# Editing a minibinder against a ricin B lectin domain-containing protein

The target was a ricin B lectin domain-containing protein from Agaricomycetes.

Target sequence: MYISLPAGPVDVQRHLSTIVPAIDTERYTITNAKFLNAALLRDANSESDVVAAAAAAEITPNEVWHITLLSNKRYTIQNYGAASFATCRFRATKGDNVVGGACSQQWLILESRIDGRYIISPLNADLCWGLKDDENDTPVTLASTPRDLKNQWIFCKVSM

Starting binder sequence: MNKKLSKEELEKLYEELKELLLAYFRAEKAGDREAERRAERRIRRAIQGHEDLEDEVYILMQGIDDSGDLEEQVEEIIEQLAEAAEELAQ

Modelled complex:
């Protein structure tokens, strides 16, 4: 039973990350840790790809995401501009697109080994949001290598 | 956010989920992406707002495969969902 105090700073952060949500309910930009491109949803059409592009000089609503922490420690991710939720297939496979949908989907958002970088995964699958390259409008797709920086993301709070 | 459902509402929901899950997996097996997406949207709509139900459905759907009868596997999912709901109500 773990009722003891943390041993040190590294142990405190690890322990808190394990039992406390890393991301609060708030509005964020979601930026690729390797390419620095921002995730966005350009329209509200059903099944439109979530894509990534070079961050605009001024943040646009389509680069902003409402992230909601649920009571079960899962998240929903809703595009502010398009109002669509980020979703993927129920039975996700490597290479599947993350797309916009009218109904929400629950996601896992877990901190990687490097503070401030996060892995976004569908439930019960060894897959995560990733980018294949730094080109504008490259689709966000599900990758199997969460330790690769191109498959990790940075969340920055946005005042709107 | 977890909506509370009456016993009658839960039974209706499980009956609906059984039909939708069958439609989903039949479409998946046939490679019919349009039918699969239609079933998926209906499943999401049916379980939306029931956070623990959403989690369980997602998890249990991953266990379906071609090794056994689909109707039996879906019935097992429904039984497990009903059992989990009873435990939470205690």
């Amino acid at each position: 039973m773990y009722i003891s105090l943390p041993a040190g700073p590294v142990d405190v952060q690890r322990h808190l990350s394990t039992i406390v949500p890393a991301i609060d309910t708030e509005r964020y930009t979601i930026t690729n840790a390797k390419f620095l491109n921002a995730a966005l949803l350009r329209d509200a059409n059903s099944e439109s790809d979530v894509v990534a592009a070079a961050a605009a000089a001024e943040i646009t609503p389509n680069e902003v995401w409402h992230i909601t922490l649920l009571s079960n420690k899962r998240y929903t991710i809703q595009n502010y501009g398009a109002a669509s939720f980020a979703t993927c297939r129920f039975r996700a496979t490597k290479g599947d697109n993350v797309v916009g949908g009218a109904c929400s989907q629950q996601w896992l958002i877990l901190e990687s080994r490097i503070d401030g970088r996060y892995i976004i995964s569908p439930l019960n699958a060894d897959l995560c949001w990733g980018l294949k390259d730094d080109e504008n409008d490259t689709p966000v797709t599900l990758a199997s290598t969460p330790r690769d920086l191109k498959n990790q993301w940075i969340f920055c709070k946005v005042s709107m | 956010m977890n909506k509370k459902l009456s016993k009658e509402e839960l039974e209706k929901l499980y009956e609906e989920l059984k039909e939708l899950l069958l439609a989903y997996f039949r479409a998946e097996k046939a490679g019919d992406r349009e039918a699969e997406r239609r079933a998926e949207r209906r499943i999401r709509r049916a379980i939306q707002g029931h956070e623990d139900l959403e989690d369980e459905v997602y998890i249990l759907m991953q266990g379906i495969d071609d090794s056994g009868d689909l109707e039996e596997q879906v019935e097992e999912i429904i039984e497990q969902l009903a059992e989990a709901a009873e435990e939470l109500a205690q």

All structures and binding effects described here were predicted by computation, and none was measured.

1. The candidate bearing Q48I/Y58L was predicted to perform like the starting design, which remained the current lead. In a binder loop, Q48 had rested against target C103, whereas I48 found no steady partner. On helix 3, L58 kept the tyrosine's packing against target F90 and L123 and reached N124, but gave up Q105, hydrogen bond included. New contacts elsewhere, such as binder D55 against target L123, may have offset the losses.

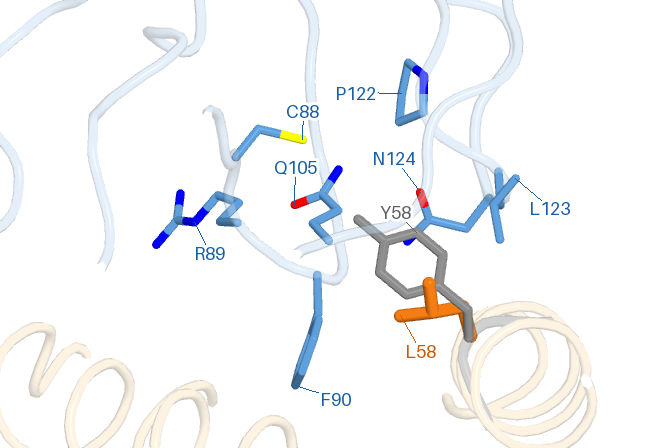
Y58L is shown with the old side chain in gray, the new one in orange and target residues, including F90, Q105, L123 and N124, in blue. Only one of the repeated predictions is pictured each time, with dashes for its possible hydrogen bonds; the text goes by what most predictions agree on, which may be fewer bonds.

2. The predicted effect of E54Q/I64V on affinity was beneficial, and this candidate became the current lead. Binder position 54, on helix 3, still hydrogen-bonded to target Q106, and loop position 64 still bonded through its backbone to target R91. Those unchanged contacts did not explain the gain, and neither edit could be credited alone.

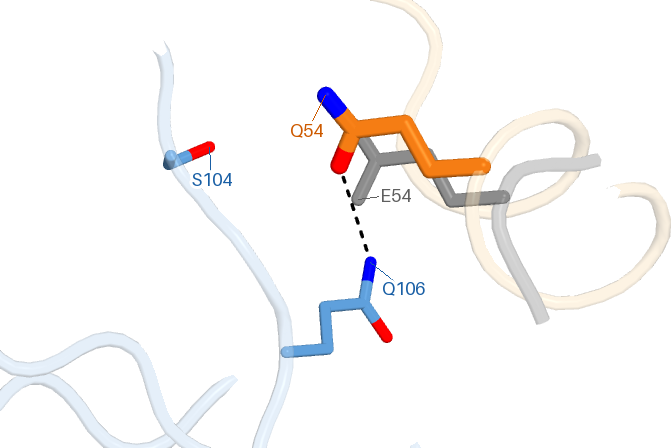
E54Q is shown beside target S104 and Q106.

3. Judged against the current lead, Q62F conferred diminished binding in the model. The glutamine on helix 3 had hydrogen-bonded to the backbone of target F90. Phenylalanine instead lay against target N124 and made a backbone hydrogen bond with R91. Its ring has no polar group to offer the F90 backbone, which probably accounted for the setback.

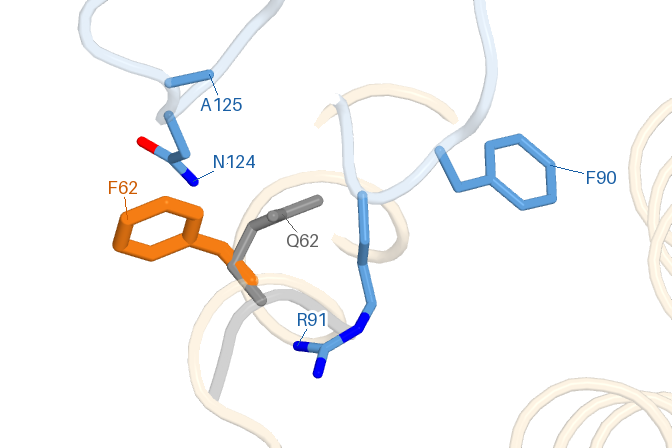
Q62F is shown with target F90, R91, N124 and A125.

4. Per the model, E28I/R33E/I43F/Q80R probably lowered affinity, and by a wide margin. In the current lead, binder E28 formed a salt bridge with target R91, R33 lay against target R89, and I43 touched target F90, while Q80 on helix 4 had no lasting contact. The edited binder could not be placed reliably on the target. A lost salt bridge or crowding at F90 was plausible, but the four edits could not be separated.

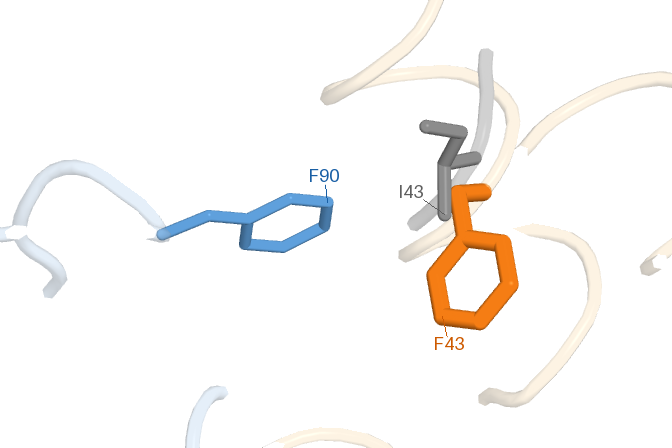
I43F is shown next to target F90.

5. For the candidate carrying E28Q/R33N, the modelled association was strongly disfavored relative to the current lead. On helix 1, Q28 reduced the salt bridge with target R91 to a hydrogen bond, and nearby binder Y24 lost its packing against that arginine. On helix 2, N33 let go of target R89. Losing the negative charge beside R91 was a likely cause, even though binder D66 picked up a salt bridge there.

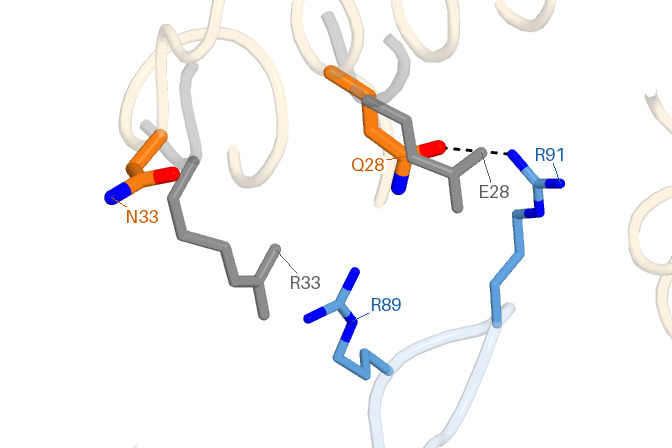
E28Q/R33N is shown with target R89 and R91.

6. The candidate bearing Q54M was predicted to underperform the current lead. Methionine lay against target S104 and Q106, but its side chain did not replace the glutamine's hydrogen bond to Q106. This polar patch of the target seemed to prefer a hydrogen-bonding partner to nonpolar contact.

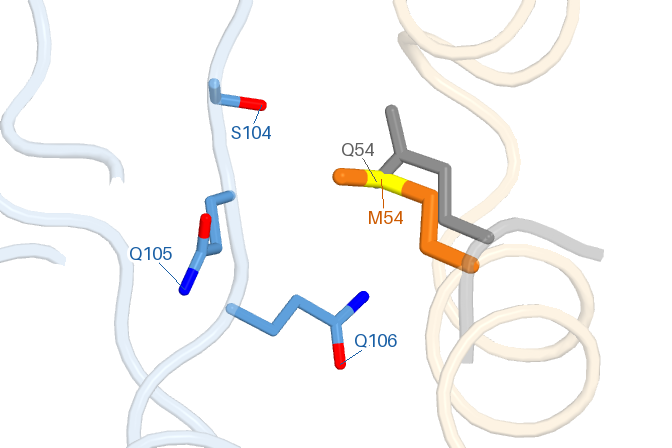
Q54M is shown beside target S104, Q105 and Q106.

7. The computed effect of D55E on affinity was beneficial, and the edit was carried into the current lead. Aspartate on helix 3 had already formed a salt bridge with target R74. Glutamate kept it, added a hydrogen bond to target N72 and leaned against L123, while binder Q48 gained a hydrogen bond to target S104. The extra methylene apparently let the same charge reach more partners.

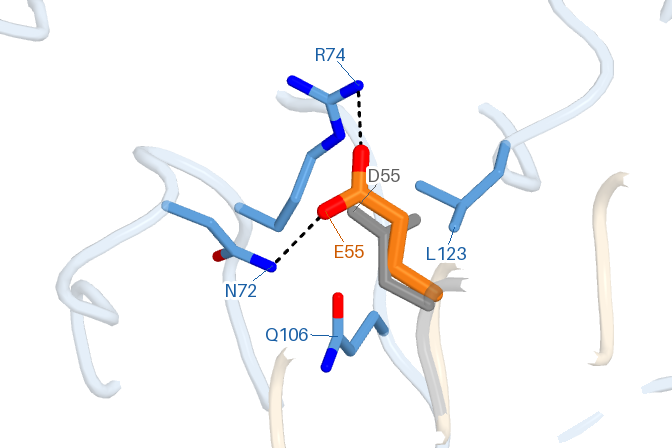
D55E is shown among target N72, R74, Q106 and L123.

8. Judged against the current lead, R33D/Y58V conferred essentially no change in predicted binding and was not kept. D33 made no steady contact with target R89, despite its opposite charge. Binder Y58 had spanned target F90, P122, L123 and N124, whereas the small valine reached only F90. Relief of repulsion between the two arginines might have balanced the lost packing. The tolerance for losing R33 also pointed toward E28Q as the costlier edit in candidate 5.

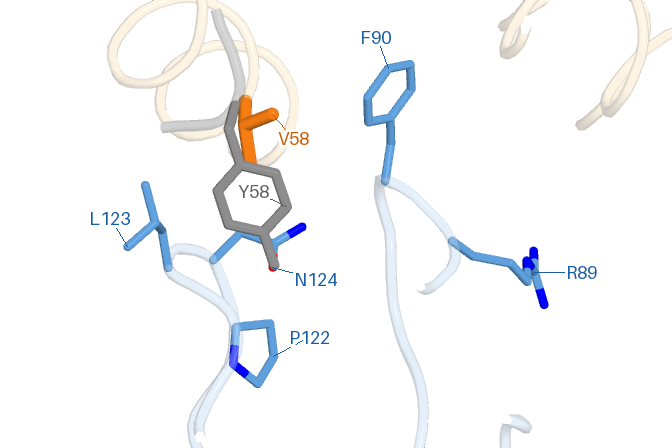
Y58V is shown with target F90, P122, L123 and N124.

9. Per the model, R44Q probably lowered affinity for the target. From helix 2, the arginine had stretched across target T87, F90, C103 and Q105, hydrogen-bonding to Q105 and the backbone of C88. Glutamine retained only the packing against F90 and C103. The shorter, neutral side chain seemed unable to hold that network together.

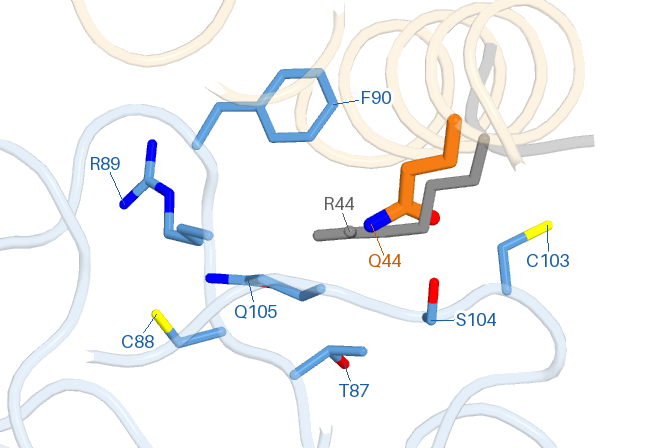
R44Q is shown amid target T87, C88, F90, C103 and Q105.

10. For the candidate carrying Q48N, the predicted association was on par with the current lead, which stayed in place. The shorter amide in this binder loop still touched target C103 and bonded to the backbone of S104, although the other hydrogen bond to S104 disappeared. Asparagine appeared to preserve enough of the glutamine's role.

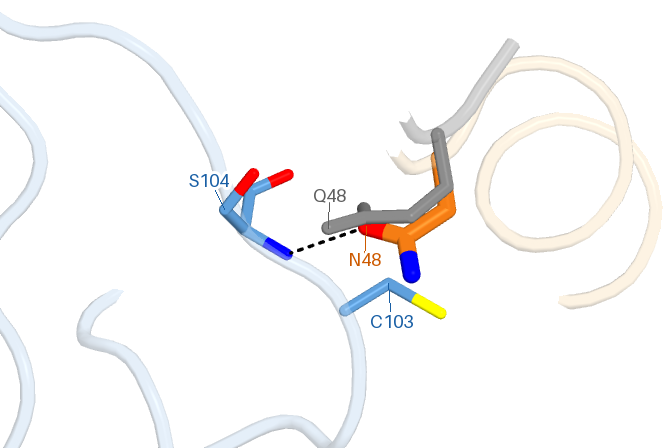
Q48N is shown beside target C103 and S104.

11. The candidate bearing E40L/R45Q was predicted to fall far short of the current lead. On helix 2, binder E40 had both packed against target F90 and hydrogen-bonded to its backbone, while R45 only grazed target C103. No dependable bound arrangement emerged after the edits. Leucine's side chain cannot make that hydrogen bond, so E40L was the likelier cause, though it was not tested alone.

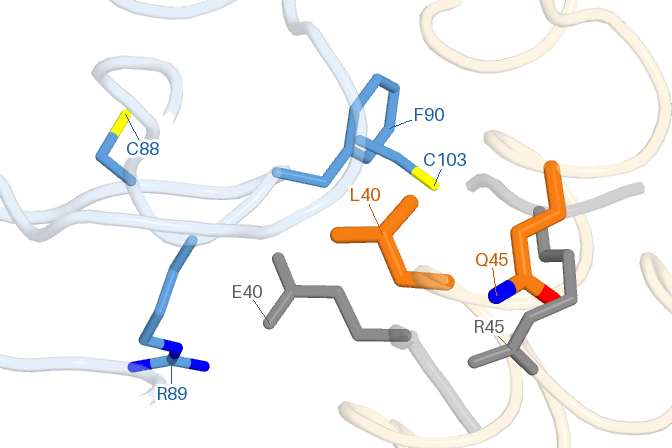
E40L/R45Q is shown with target C88, R89, F90 and C103.

12. The expected effect of R33I/E36D/R37K/E51Q on affinity was detrimental. Binder K37 preserved the salt bridge to target E47, and Q51 preserved the contacts with target L70, S71 and Q106. However, I33 and D36 both lost touch with target R89, and binder Q48 lost its hydrogen bonds to target S104. Aspartate may have been too short to keep the salt bridge that E36 had made with R89, but no single edit could be blamed.

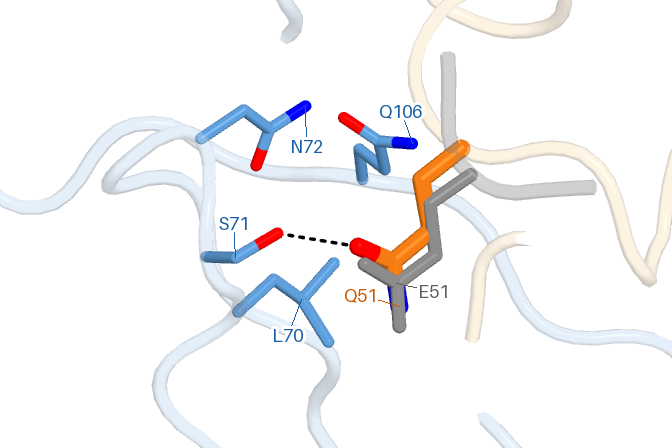
E51Q is shown near target L70, S71, N72 and Q106.

13. Judged against the current lead, E40I/E51I conferred greatly diminished binding in the model. Both isoleucines kept nonpolar contacts, I40 with target F90 and I51, on helix 3, with target L70 and now N72. Each also surrendered a hydrogen bond, to the F90 backbone and to S71, respectively. Together with candidate 11, this suggested that packing alone was insufficient at binder position 40.

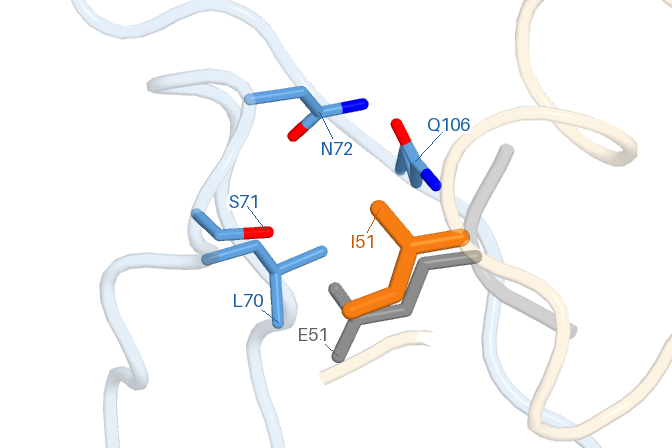
E51I is shown near target L70, S71, N72 and Q106.

14. Per the model, E40F probably lowered affinity sharply. The ring still met target F90, but the hydrogen bond to its backbone was gone and the binder shifted on the target. Binder I43 came away from F90, and R41 lost its salt bridge to target E47; new contacts elsewhere did not compensate. This single edit gave the clearest evidence that the glutamate mattered, although the ring's bulk may have added to the damage.

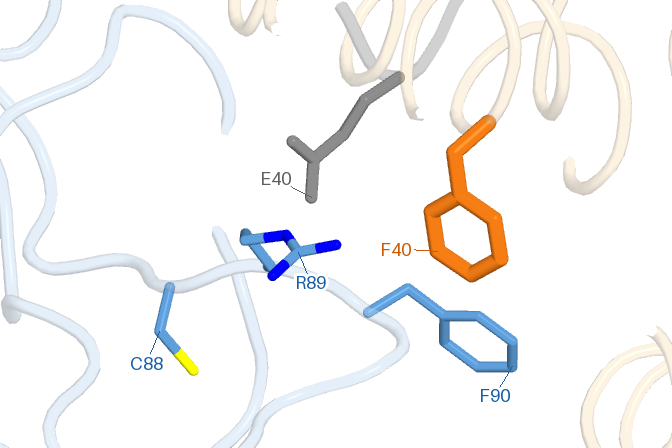
E40F is shown with target C88, R89 and F90.

15. For the candidate carrying R44K/Q48N/E51Y/Y58W, the modelled association was favored over the current lead, and all four edits were kept. Unlike the earlier glutamine, K44 retained a positive charge and the bond to the target C88 backbone, and it also bonded to T87. Binder N48 held target C103 and S104, while Y51 stayed against target L70 but lost the bond to S71. The broad ring of W58 covered target C88, R89, F90 and Q105, and its backbone bonded to N124. Binder Q54 and Q62 gained hydrogen bonds as well. Q48N alone had been neutral, but the improvement could be assigned only to the combination.

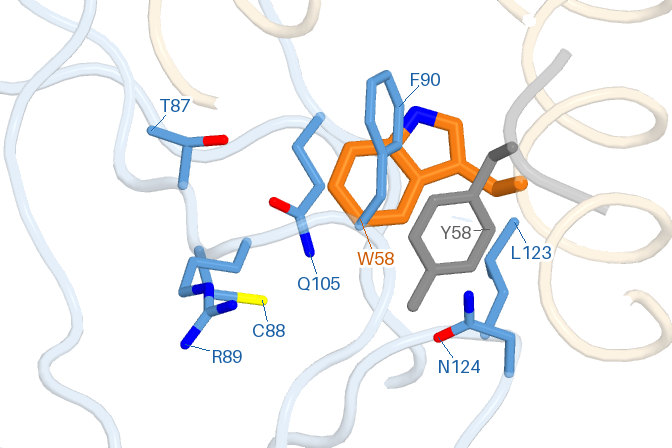
Y58W is shown among target C88, R89, F90, Q105 and N124.

Candidate 15 was the best design overall, carrying R44K/Q48N/E51Y/E54Q/D55E/Y58W/I64V. It was predicted to bind far better than the starting design, and its interface was modelled with confidence.

Final binder sequence: MNKKLSKEELEKLYEELKELLLAYFRAEKAGDREAERRAERRIKRAINGHYDLQEEVWILMQGVDDSGDLEEQVEEIIEQLAEAAEELAQ

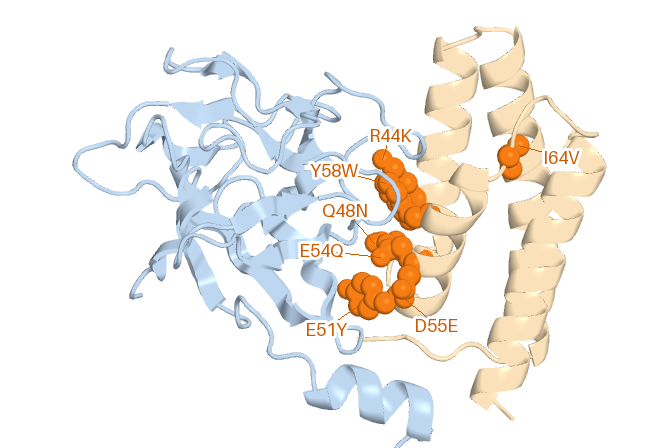
The final complex is shown with the target in pale blue, the binder in pale orange and the side chains that differ from the start as orange spheres.

The predictions favored a binder that surrounded target F90 with nonpolar side chains while satisfying the polar groups around it. Binder Y24, I43, I47, W58 and M61 supplied that packing, although smaller residues at 58 were tolerated in combined edits. Glutamate at 40 and a long, positive side chain at 44 bonded to the target backbone at F90 and C88. Glutamates at binder positions 28, 36 and 55 paired with target R91, R89 and R74, with glutamate preferred to aspartate at 55. Amides suited positions 48, 54 and 62, facing target S104, Q106 and N124, and position 51 accommodated tyrosine against target L70.

The predictions argued against replacing hydrogen-bonding side chains with nonpolar ones at binder positions 54, 62 and above all 40. They also disfavored glutamine at 44 and, less certainly because those edits came in groups, removing the charge at 28 or shortening the acid at 36.